# Fitting a minibinder to a nucleotidyltransferase domain

How does a small protein grip a helical surface where greasy and charged side chains sit side by side? That is the problem posed by this site on a polymerase beta nucleotidyltransferase domain-containing protein from Paenibacillus. Leucines and tyrosines invite burial, while nearby arginines and carboxylates need water or polar partners.

Target sequence: MDARLDLDIAVDEIEKAVSPDLLLLFGSAAAGRMRADSDIDLAYYGGKPLSAYERFLLAQKLAGRLGREVDLVDLKEASTVMQMQILSEGHTLRCKDEDLDLRLRTQVYKMYAKLNEERSPVLRSIRERGSIYEA

Starting binder, 86 residues: DDDDDDDDESDDTKRKKKAAKRKERKELLKQVKVDLKIAKKERDALKRKEEDPDEEFDEEDAEVLKHLEWAINFLKKFIPLLERHN

Co-folded model of the target and the binder:
Amino acid sequence: MDARLDLDIAVDEIEKAVSPDLLLLFGSAAAGRMRADSDIDLAYYGGKPLSAYERFLLAQKLAGRLGREVDLVDLKEASTVMQMQILSEGHTLRCKDEDLDLRLRTQVYKMYAKLNEERSPVLRSIRERGSIYEA
Amino acid sequence: DDDDDDDDESDDTKRKKKAAKRKERKELLKQVKVDLKIAKKERDALKRKEEDPDEEFDEEDAEVLKHLEWAINFLKKFIPLLERHN
Repeated sequence: MDARLDLDIAVDEIEKAVSPDLLLLFGSAAAGRMRADSDIDLAYYGGKPLSAYERFLLAQKLAGRLGREVDLVDLKEASTVMQMQILSEGHTLRCKDEDLDLRLRTQVYKMYAKLNEERSPVLRSIRERGSIYEA
Repeated sequence: DDDDDDDDESDDTKRKKKAAKRKERKELLKQVKVDLKIAKKERDALKRKEEDPDEEFDEEDAEVLKHLEWAINFLKKFIPLLERHN
């Protein structure tokens, strides 16, 4: 079975159900290990809100159609770490609104910068003075 | 385009909002570039620790290194997007 055709089918079904502004491929398929039997990991942002149960049912429908495991992530509900990972490793499949893409990445960056600021002062203080306490 | 909310704003107000948004994105771009340099330096230090036989490289170090690689790739992809919108 053609993995590229399977991905096209998945994208079309997600467009019909959600019509997201941003859709990405992530996981092993995005890392260049896509095979005919590879899992398909997809993340989206925007469009019709789905409950966790509705999203699960959509993923199961896709898995049944494609004969592959499908994981479907709503980026609005993902943790900051998961958002960072997906936006780092993922490949954009559809982007209807580049301004929304920019706003999403700006939001994720600001959270990363806040977490890094909180960690960096503590780590810097420990490294500069922590040898005195911890040796 | 059906956005009628903008009809109540003066042309001067719209121009000032666009200028402020562009200035904010320029400042953000500078911050992202600085953070990328810092993240790369931290990643390189952890890689040297990993390669040093006199240093112990534990699971916490490996987790930090993994998150730094994600951050570096995220920042690298963010920069051209910001540049296109400046």

Every structure here, and every gain or loss of binding, is computed rather than measured. Each variant carries swaps in the binder and is compared with the parent, the best design so far.

## Phe78 to Asp

Phe78, on the binder's second helix, rests against target Arg105, Thr106 and Tyr109. Does aspartate there make a stronger binder than the parent, or a weaker one?

Prediction: A much weaker one, with no reliable pose. Burying a small charged group in place of a ring is probably too costly, even beside arginine.

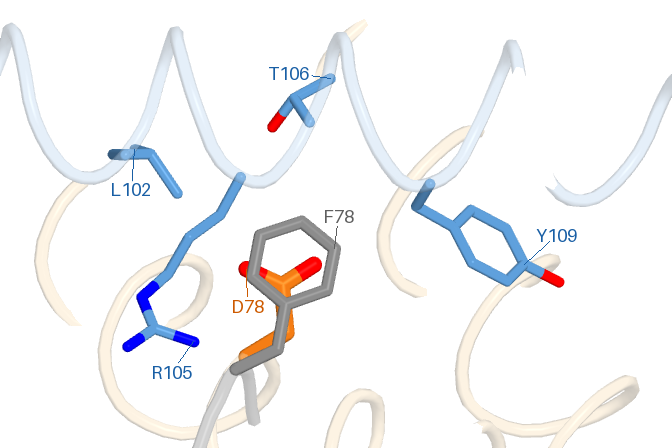
Phe78 to Asp near Leu102, Arg105, Thr106 and Tyr109, with the old side chain gray, the new one orange and target residues blue. In every panel, a dashed line is a polar contact in that particular model; the text goes by what most predictions agree on, which may be fewer bonds.

## Arg25 to Leu

Arg25, on the binder's first helix, grazes target Leu102. How does leucine affect binding?

Prediction: Binding is essentially unchanged. Leucine also only grazes that residue, apparently burying too little to matter. Arg25 stays.

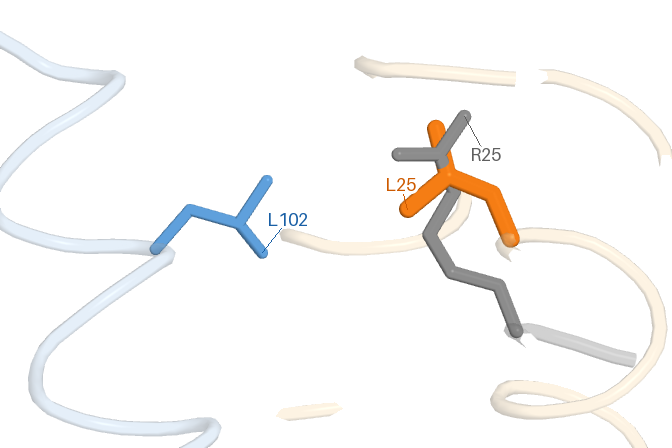
Arg25 to Leu beside target Leu102.

## Val32 to Tyr, Asn73 to Thr, Lys77 to Leu

Binder Val32 touches target Tyr109, Asn73 touches target Ser88, and Lys77 hydrogen-bonds to the target backbone at Ser88 and Gly90. Imagine all three swapped: how would affinity compare?

Prediction: Far lower, and no dependable pose emerges. Crowding by tyrosine or lost hydrogen bonds could contribute, but no swap can be singled out.

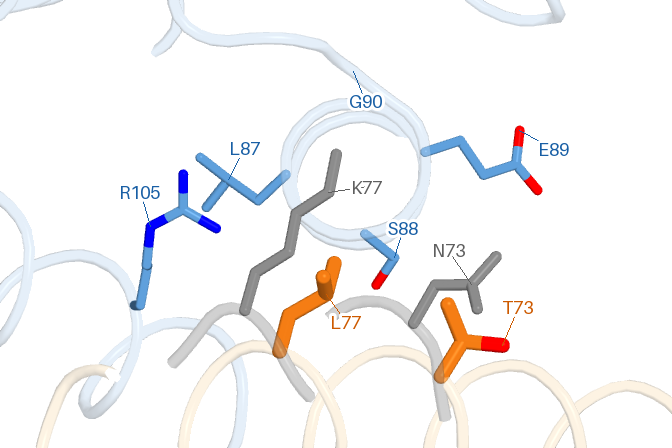
Lys77 to Leu and Asn73 to Thr near target Leu87, Ser88, Glu89, Gly90 and Arg105.

## Asn73 to Gln

Binder Asn73 lies against target Ser88. Is the glutamine variant stronger or weaker?

Prediction: Weaker. Glutamine still reaches the serine, but binder Asp35 and Ala71 lose their packing on target Tyr109 and Tyr112, respectively. The longer amide may nudge the helices.

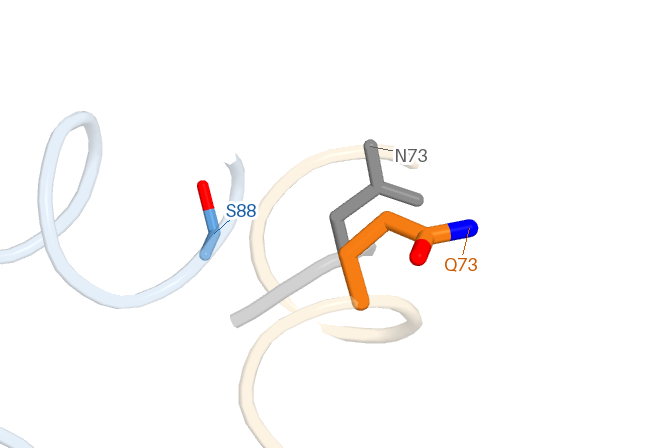
Asn73 to Gln beside target Ser88.

## Ala71 to Leu, Phe78 to Ile, His85 to Lys

Along the second helix, Ala71 meets target Tyr112, Phe78 covers target Arg105, Thr106 and Tyr109, and His85 meets target Glu98 and Leu102. What happens to binding?

Prediction: It is impaired. Leu71 reaches target Tyr109 and Leu123, but Ile78 keeps only Arg105, and Lys85 merely brushes the target's acidic Glu98 and Asp99. Lost packing plausibly outweighs the gains, which include salt bridges elsewhere.

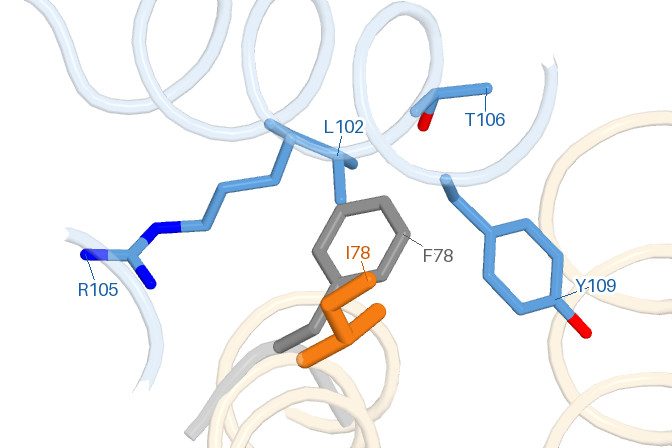
Phe78 to Ile near target Leu102, Arg105, Thr106 and Tyr109.

## Phe78 to Met

Suppose only the binder's ring over target Arg105, Thr106 and Tyr109 changes, to methionine. How would affinity compare?

Prediction: Lower. Methionine keeps the arginine and threonine but misses the tyrosine, and binder Leu81 slips off target Asp101 and Leu102. A flexible chain seems a poor substitute for a flat face.

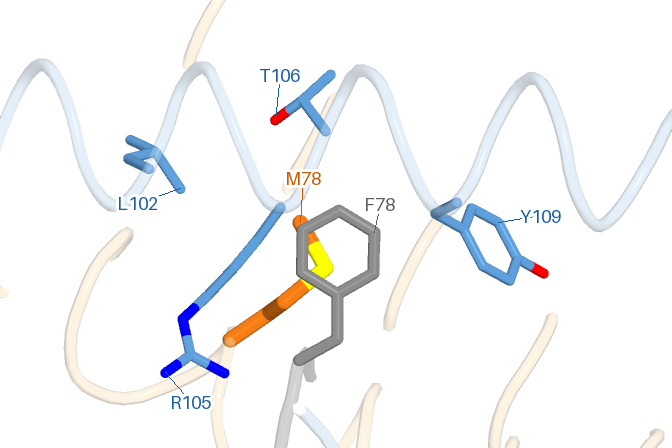
Phe78 to Met near target Leu102, Arg105, Thr106 and Tyr109.

## Lys77 to Ile

Binder Lys77 hydrogen-bonds to the backbone of target Ser88 and Gly90. Does isoleucine make a stronger or weaker binder?

Prediction: Neither; it binds equivalently. Isoleucine gives up those bonds and skims target Leu87, Ser88 and Arg105, while binder His67 gains a hydrogen bond to target Tyr112. The lysine's bonds look dispensable, though the parent keeps it.

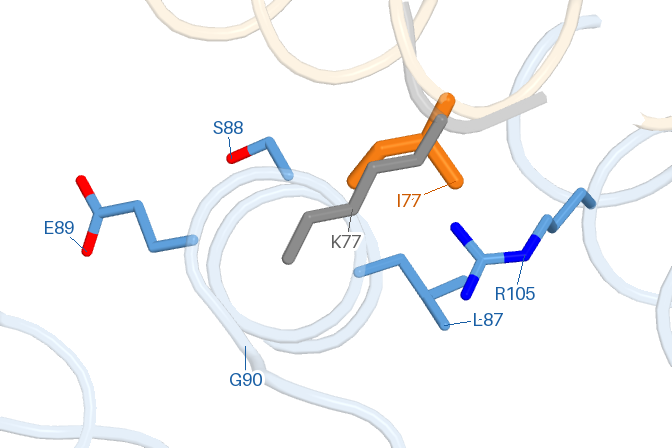
Lys77 to Ile near target Leu87, Ser88, Glu89, Gly90 and Arg105.

## Phe78 to Pro

Proline replaces the binder ring that lies on target Arg105, Thr106 and Tyr109. How does binding respond?

Prediction: It is severely impaired, leaving no trustworthy pose. Proline removes the aromatic surface and, lacking a backbone NH, probably distorts the helix.

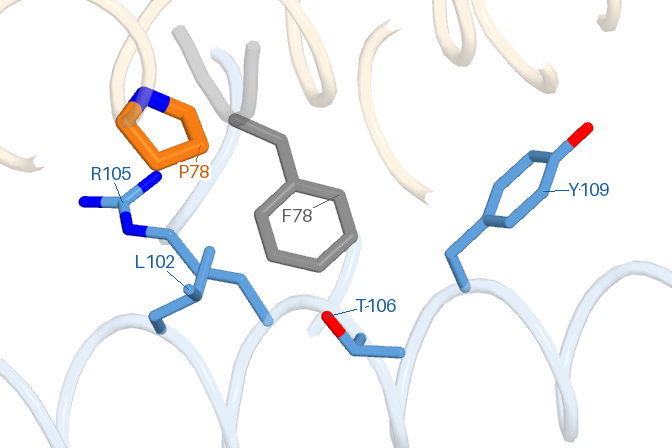
Phe78 to Pro near target Leu102, Arg105, Thr106 and Tyr109.

## Phe74 to Tyr

Binder Phe74 nestles among target Met84, Leu87, Ser88, Arg105, Val108 and Tyr109. With a hydroxyl added, how would affinity compare?

Prediction: Lower. Tyrosine keeps those neighbours and hydrogen-bonds to the backbone of Arg105, but the binder shifts, losing packing from Asp35 and Ala71. The largely nonpolar pocket may lack room for a hydroxyl.

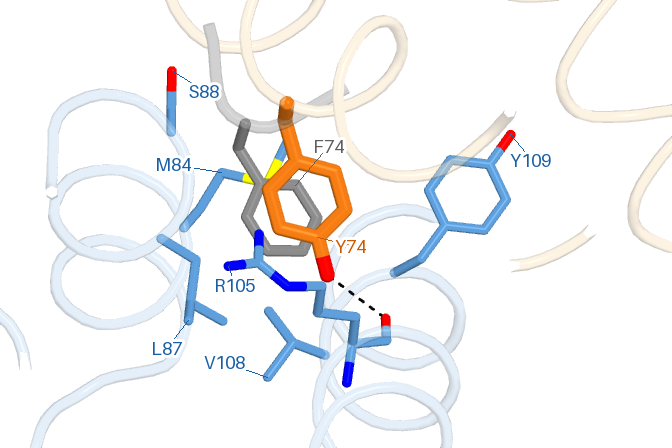
Phe74 to Tyr among target Met84, Leu87, Ser88, Arg105, Val108 and Tyr109.

## Leu28 to Asn, Lys77 to Asn, His85 to Lys

Binder Leu28 leans on target Thr106 and Tyr109, Lys77 bonds to the target backbone, and His85 touches target Glu98 and Leu102. Is this variant stronger or weaker?

Prediction: Much weaker. Asn77 bonds to the backbone of target Leu87 and Ser88, and Lys85 pairs with target Asp99. However, the binder moves: Asn28 lands on target Ile132, and Val32 and Asp35 also leave target Tyr109. Uncovering that ring is a likely cost.

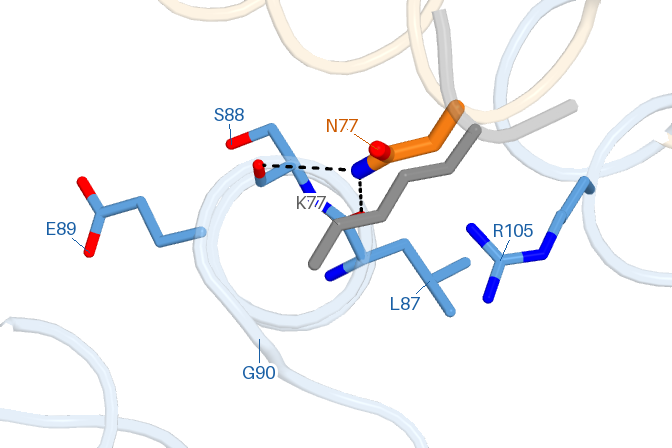
Lys77 to Asn near target Leu87, Ser88, Glu89, Gly90 and Arg105.

## Phe78 to Leu

Leucine, also hydrophobic, takes the binder's place against target Arg105, Thr106 and Tyr109. What is the effect on binding?

Prediction: It is heavily impaired. Leucine only skims target Leu102, Arg105 and Thr106, and binder Leu28 loses target Tyr109. Hydrophobicity apparently cannot replace the ring's shape and reach.

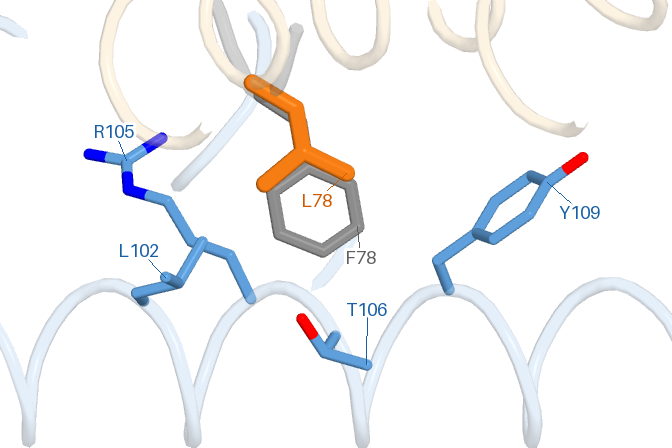
Phe78 to Leu near target Leu102, Arg105, Thr106 and Tyr109.

## Thr13 to Glu, Asp52 to Asn, Phe78 to Leu

Binder Thr13, in the first helix, and Asp52, in a loop, have no lasting target contact. If they change along with the ring over target Tyr109, how would affinity compare?

Prediction: Far lower. Glu13 and Asn52 stay out of contact, Leu78 again makes only glancing contact, and the binder shifts. The leucine alone suffices for a loss this large.

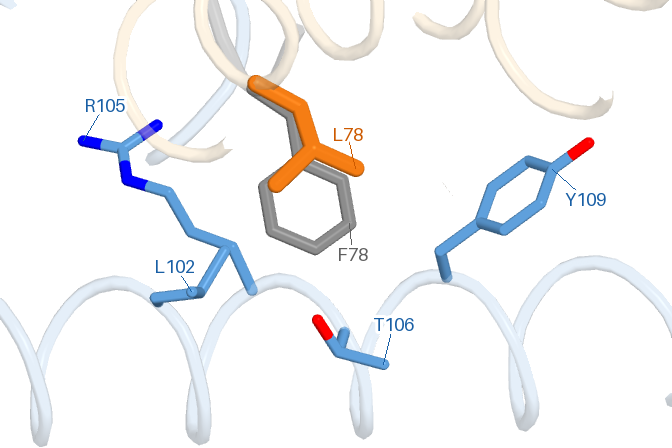
Phe78 to Leu in this variant, near target Leu102, Arg105, Thr106 and Tyr109.

## Trp70 to Ala

Trp70, on the second helix, lies against target Gln85 and Glu89, hydrogen-bonding to Glu89 and, through backbone, to Ser88. Does alanine make a stronger or weaker binder?

Prediction: A stronger one, which becomes the parent. Ala70 keeps only Gln85, but binder His67 now reaches target Val81, Ala71 reaches target Met84, and Gln31 gains a backbone hydrogen bond with target Tyr109. Removing bulk probably lets the helix settle better.

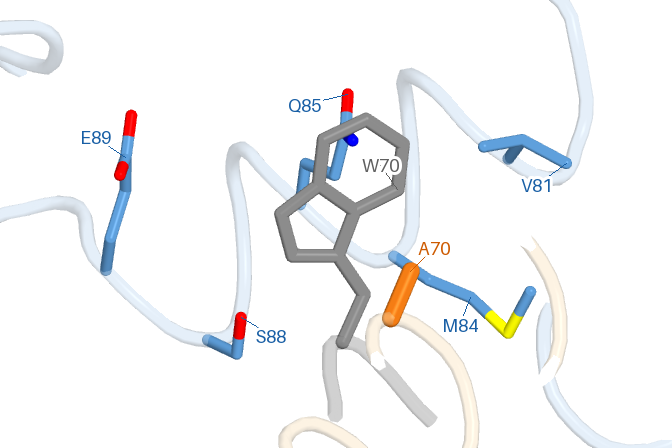
Trp70 to Ala near target Val81, Met84, Gln85, Ser88 and Glu89.

## Ala70 to Ile

The parent's Ala70 touches target Gln85. How does isoleucine affect binding?

Prediction: It impairs binding. Ile70 adds target Met84 and a backbone hydrogen bond to Ser88, but the binder shifts and the recent gains at His67, Ala71 and Gln31 vanish. Like tryptophan, isoleucine may act as a wedge.

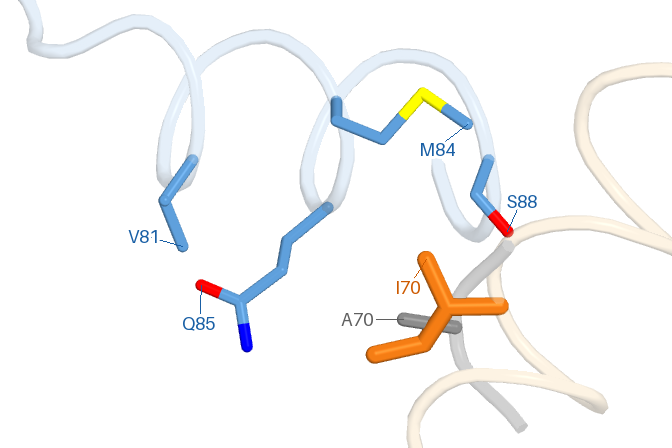
Ala70 to Ile near target Val81, Met84, Gln85 and Ser88.

## Lys41 to Ala, Arg48 to Ala, Lys49 to Met

None of these first-helix residues steadily touches the target. Without their positive charges, how would affinity compare?

Prediction: Roughly unchanged. The replacements form no stable contacts either, which probably explains the indifference. The parent stands.

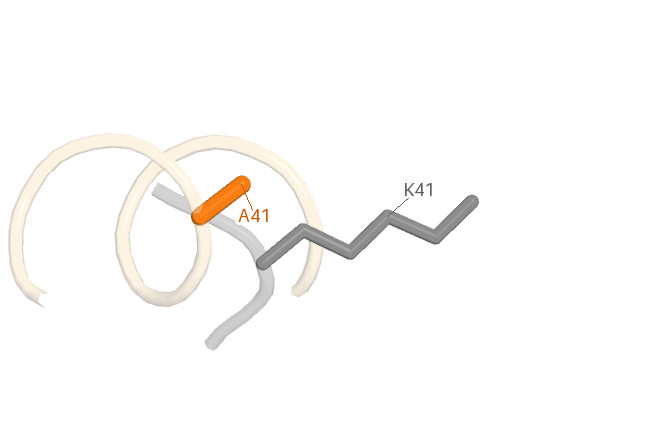
Lys41 to Ala, with no target residue close enough to draw.

## Ala70 to Lys, Ala71 to Met, Phe78 to Leu

Binder Ala70 touches target Gln85, Ala71 touches target Met84 and Tyr112, and Phe78 covers target Arg105, Thr106 and Tyr109. Is this variant stronger or weaker?

Prediction: Much weaker. In a shifted pose, Lys70 and Met71 both meet target Tyr112, while Leu78 loses Thr106. The leucine is a suspect, given its earlier showing, but its companions may contribute.

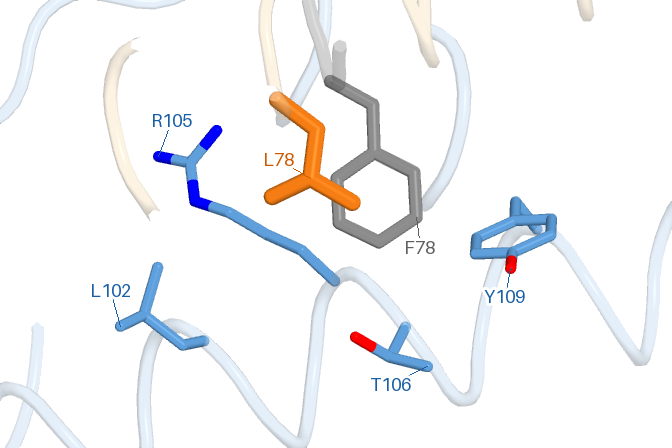
Phe78 to Leu near target Leu102, Arg105, Thr106 and Tyr109.

## Asp35 to Asn, Leu68 to Phe, Phe78 to Val

Binder Asp35 hydrogen-bonds to and leans on target Tyr109, Leu68 grazes target Tyr112, and Phe78 spans target Arg105, Thr106 and Tyr109. What happens to binding?

Prediction: It is greatly impaired, and the binder shifts. Asn35 preserves the tyrosine contacts, Phe68 makes only light contacts, and Val78 scarcely reaches Arg105. The missing ring is the likeliest cause, though not isolated here.

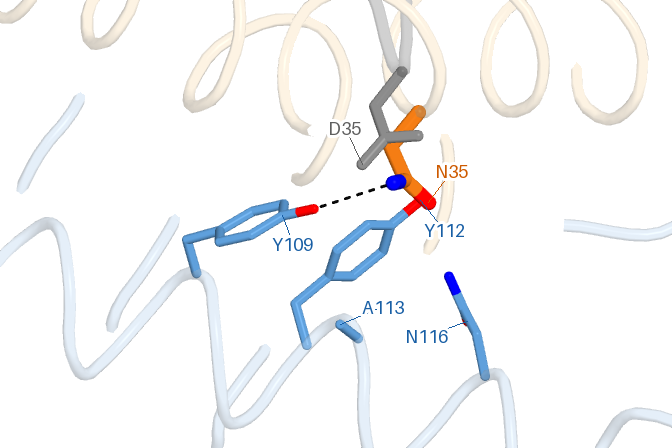
Asp35 to Asn near target Tyr109, Tyr112, Ala113 and Asn116.

## Asp52 to Asn, His67 to Leu, Ala71 to Phe

Binder Asp52 has no steady partner, His67 touches target Val81, and Ala71 touches target Met84 and Tyr112. With these swaps, how would affinity compare?

Prediction: Higher, and all three carry forward. Phe71 fits among target Met84, Tyr109, Tyr112, Leu123 and Ile126. Leu67 lies against target Tyr112, Asn116 and Arg119, with a backbone hydrogen bond to Tyr112, while Asn52 remains out of contact. The binder shifts, and its Asp35 pairs with target Arg129. Added hydrophobic burial probably helps, though the credit cannot be divided.

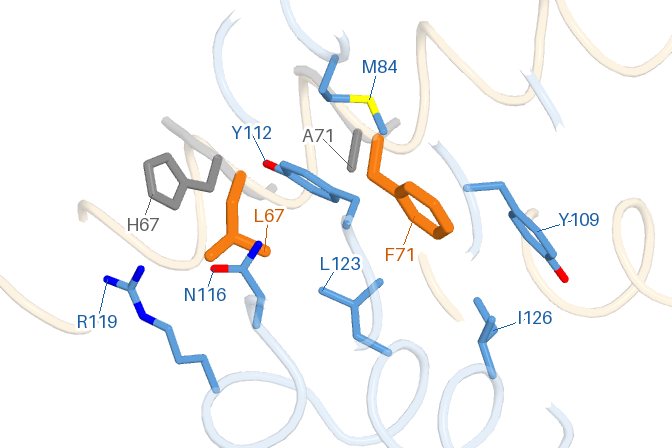
Ala71 to Phe and His67 to Leu among target Met84, Tyr109, Tyr112, Asn116, Arg119, Leu123 and Ile126.

## Phe78 to Tyr

Binder Phe78 still rests on target Arg105, Thr106 and Tyr109. Does tyrosine make a stronger or weaker binder?

Prediction: Neither; it binds equivalently. Tyrosine keeps those contacts, adds target Leu102 and hydrogen-bonds to Thr106, which binder Leu28 no longer touches. Retaining the ring seems to be what counts. Phe78 stays.

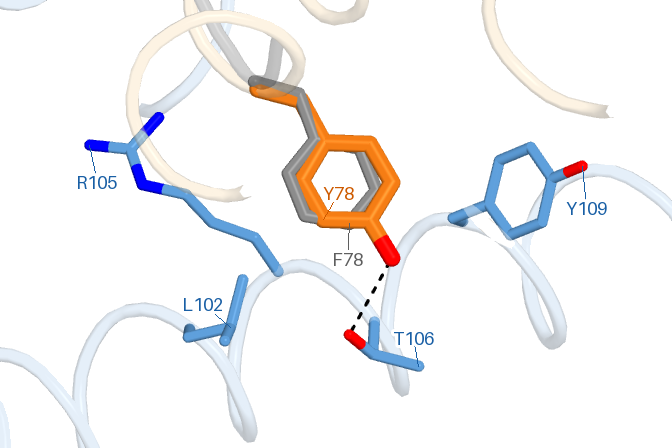
Phe78 to Tyr near target Leu102, Arg105, Thr106 and Tyr109.

## The final design

The best design combines Trp70 to Ala, Asp52 to Asn, His67 to Leu and Ala71 to Phe. It is predicted to bind far better than the start, with a confidently modelled interface.

Final sequence: DDDDDDDDESDDTKRKKKAAKRKERKELLKQVKVDLKIAKKERDALKRKEENPDEEFDEEDAEVLKLLEAFINFLKKFIPLLERHN

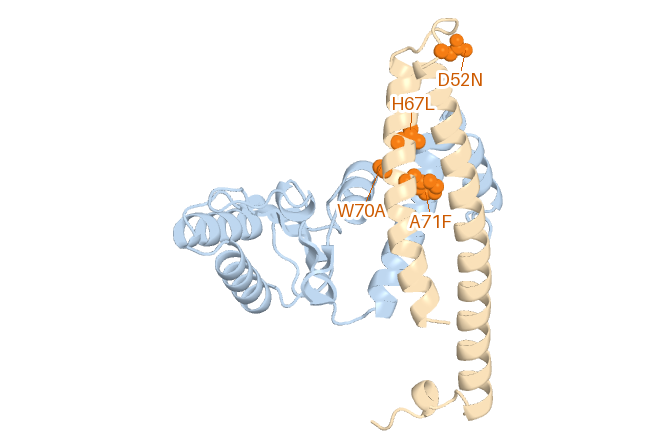
The final complex, with the target pale blue, the binder pale orange and side chains that differ from the start as orange spheres.

## What does this target want?

The predictions favor an aromatic stripe on the binder's second helix: phenylalanine at 74, and phenylalanine or tyrosine at 78. They also favor Phe71 and Leu67, tested together, beside a small residue at 70.

In the final model, binder Leu28, Val32, Asp35 and Leu75 help surround target Tyr109, while Leu81 and Leu82 cover target Leu102. Salt bridges line the rim, including binder Asp35 with target Arg129 and binder Lys21 and Arg25 with target Asp99, though their individual worth is unproven.

The predictions disfavor every nonaromatic residue tried at 78, a hydroxyl at 74, glutamine at 73 and bulk at 70. An extra hydrogen bond seems a poor trade when it unsettles the surrounding packing.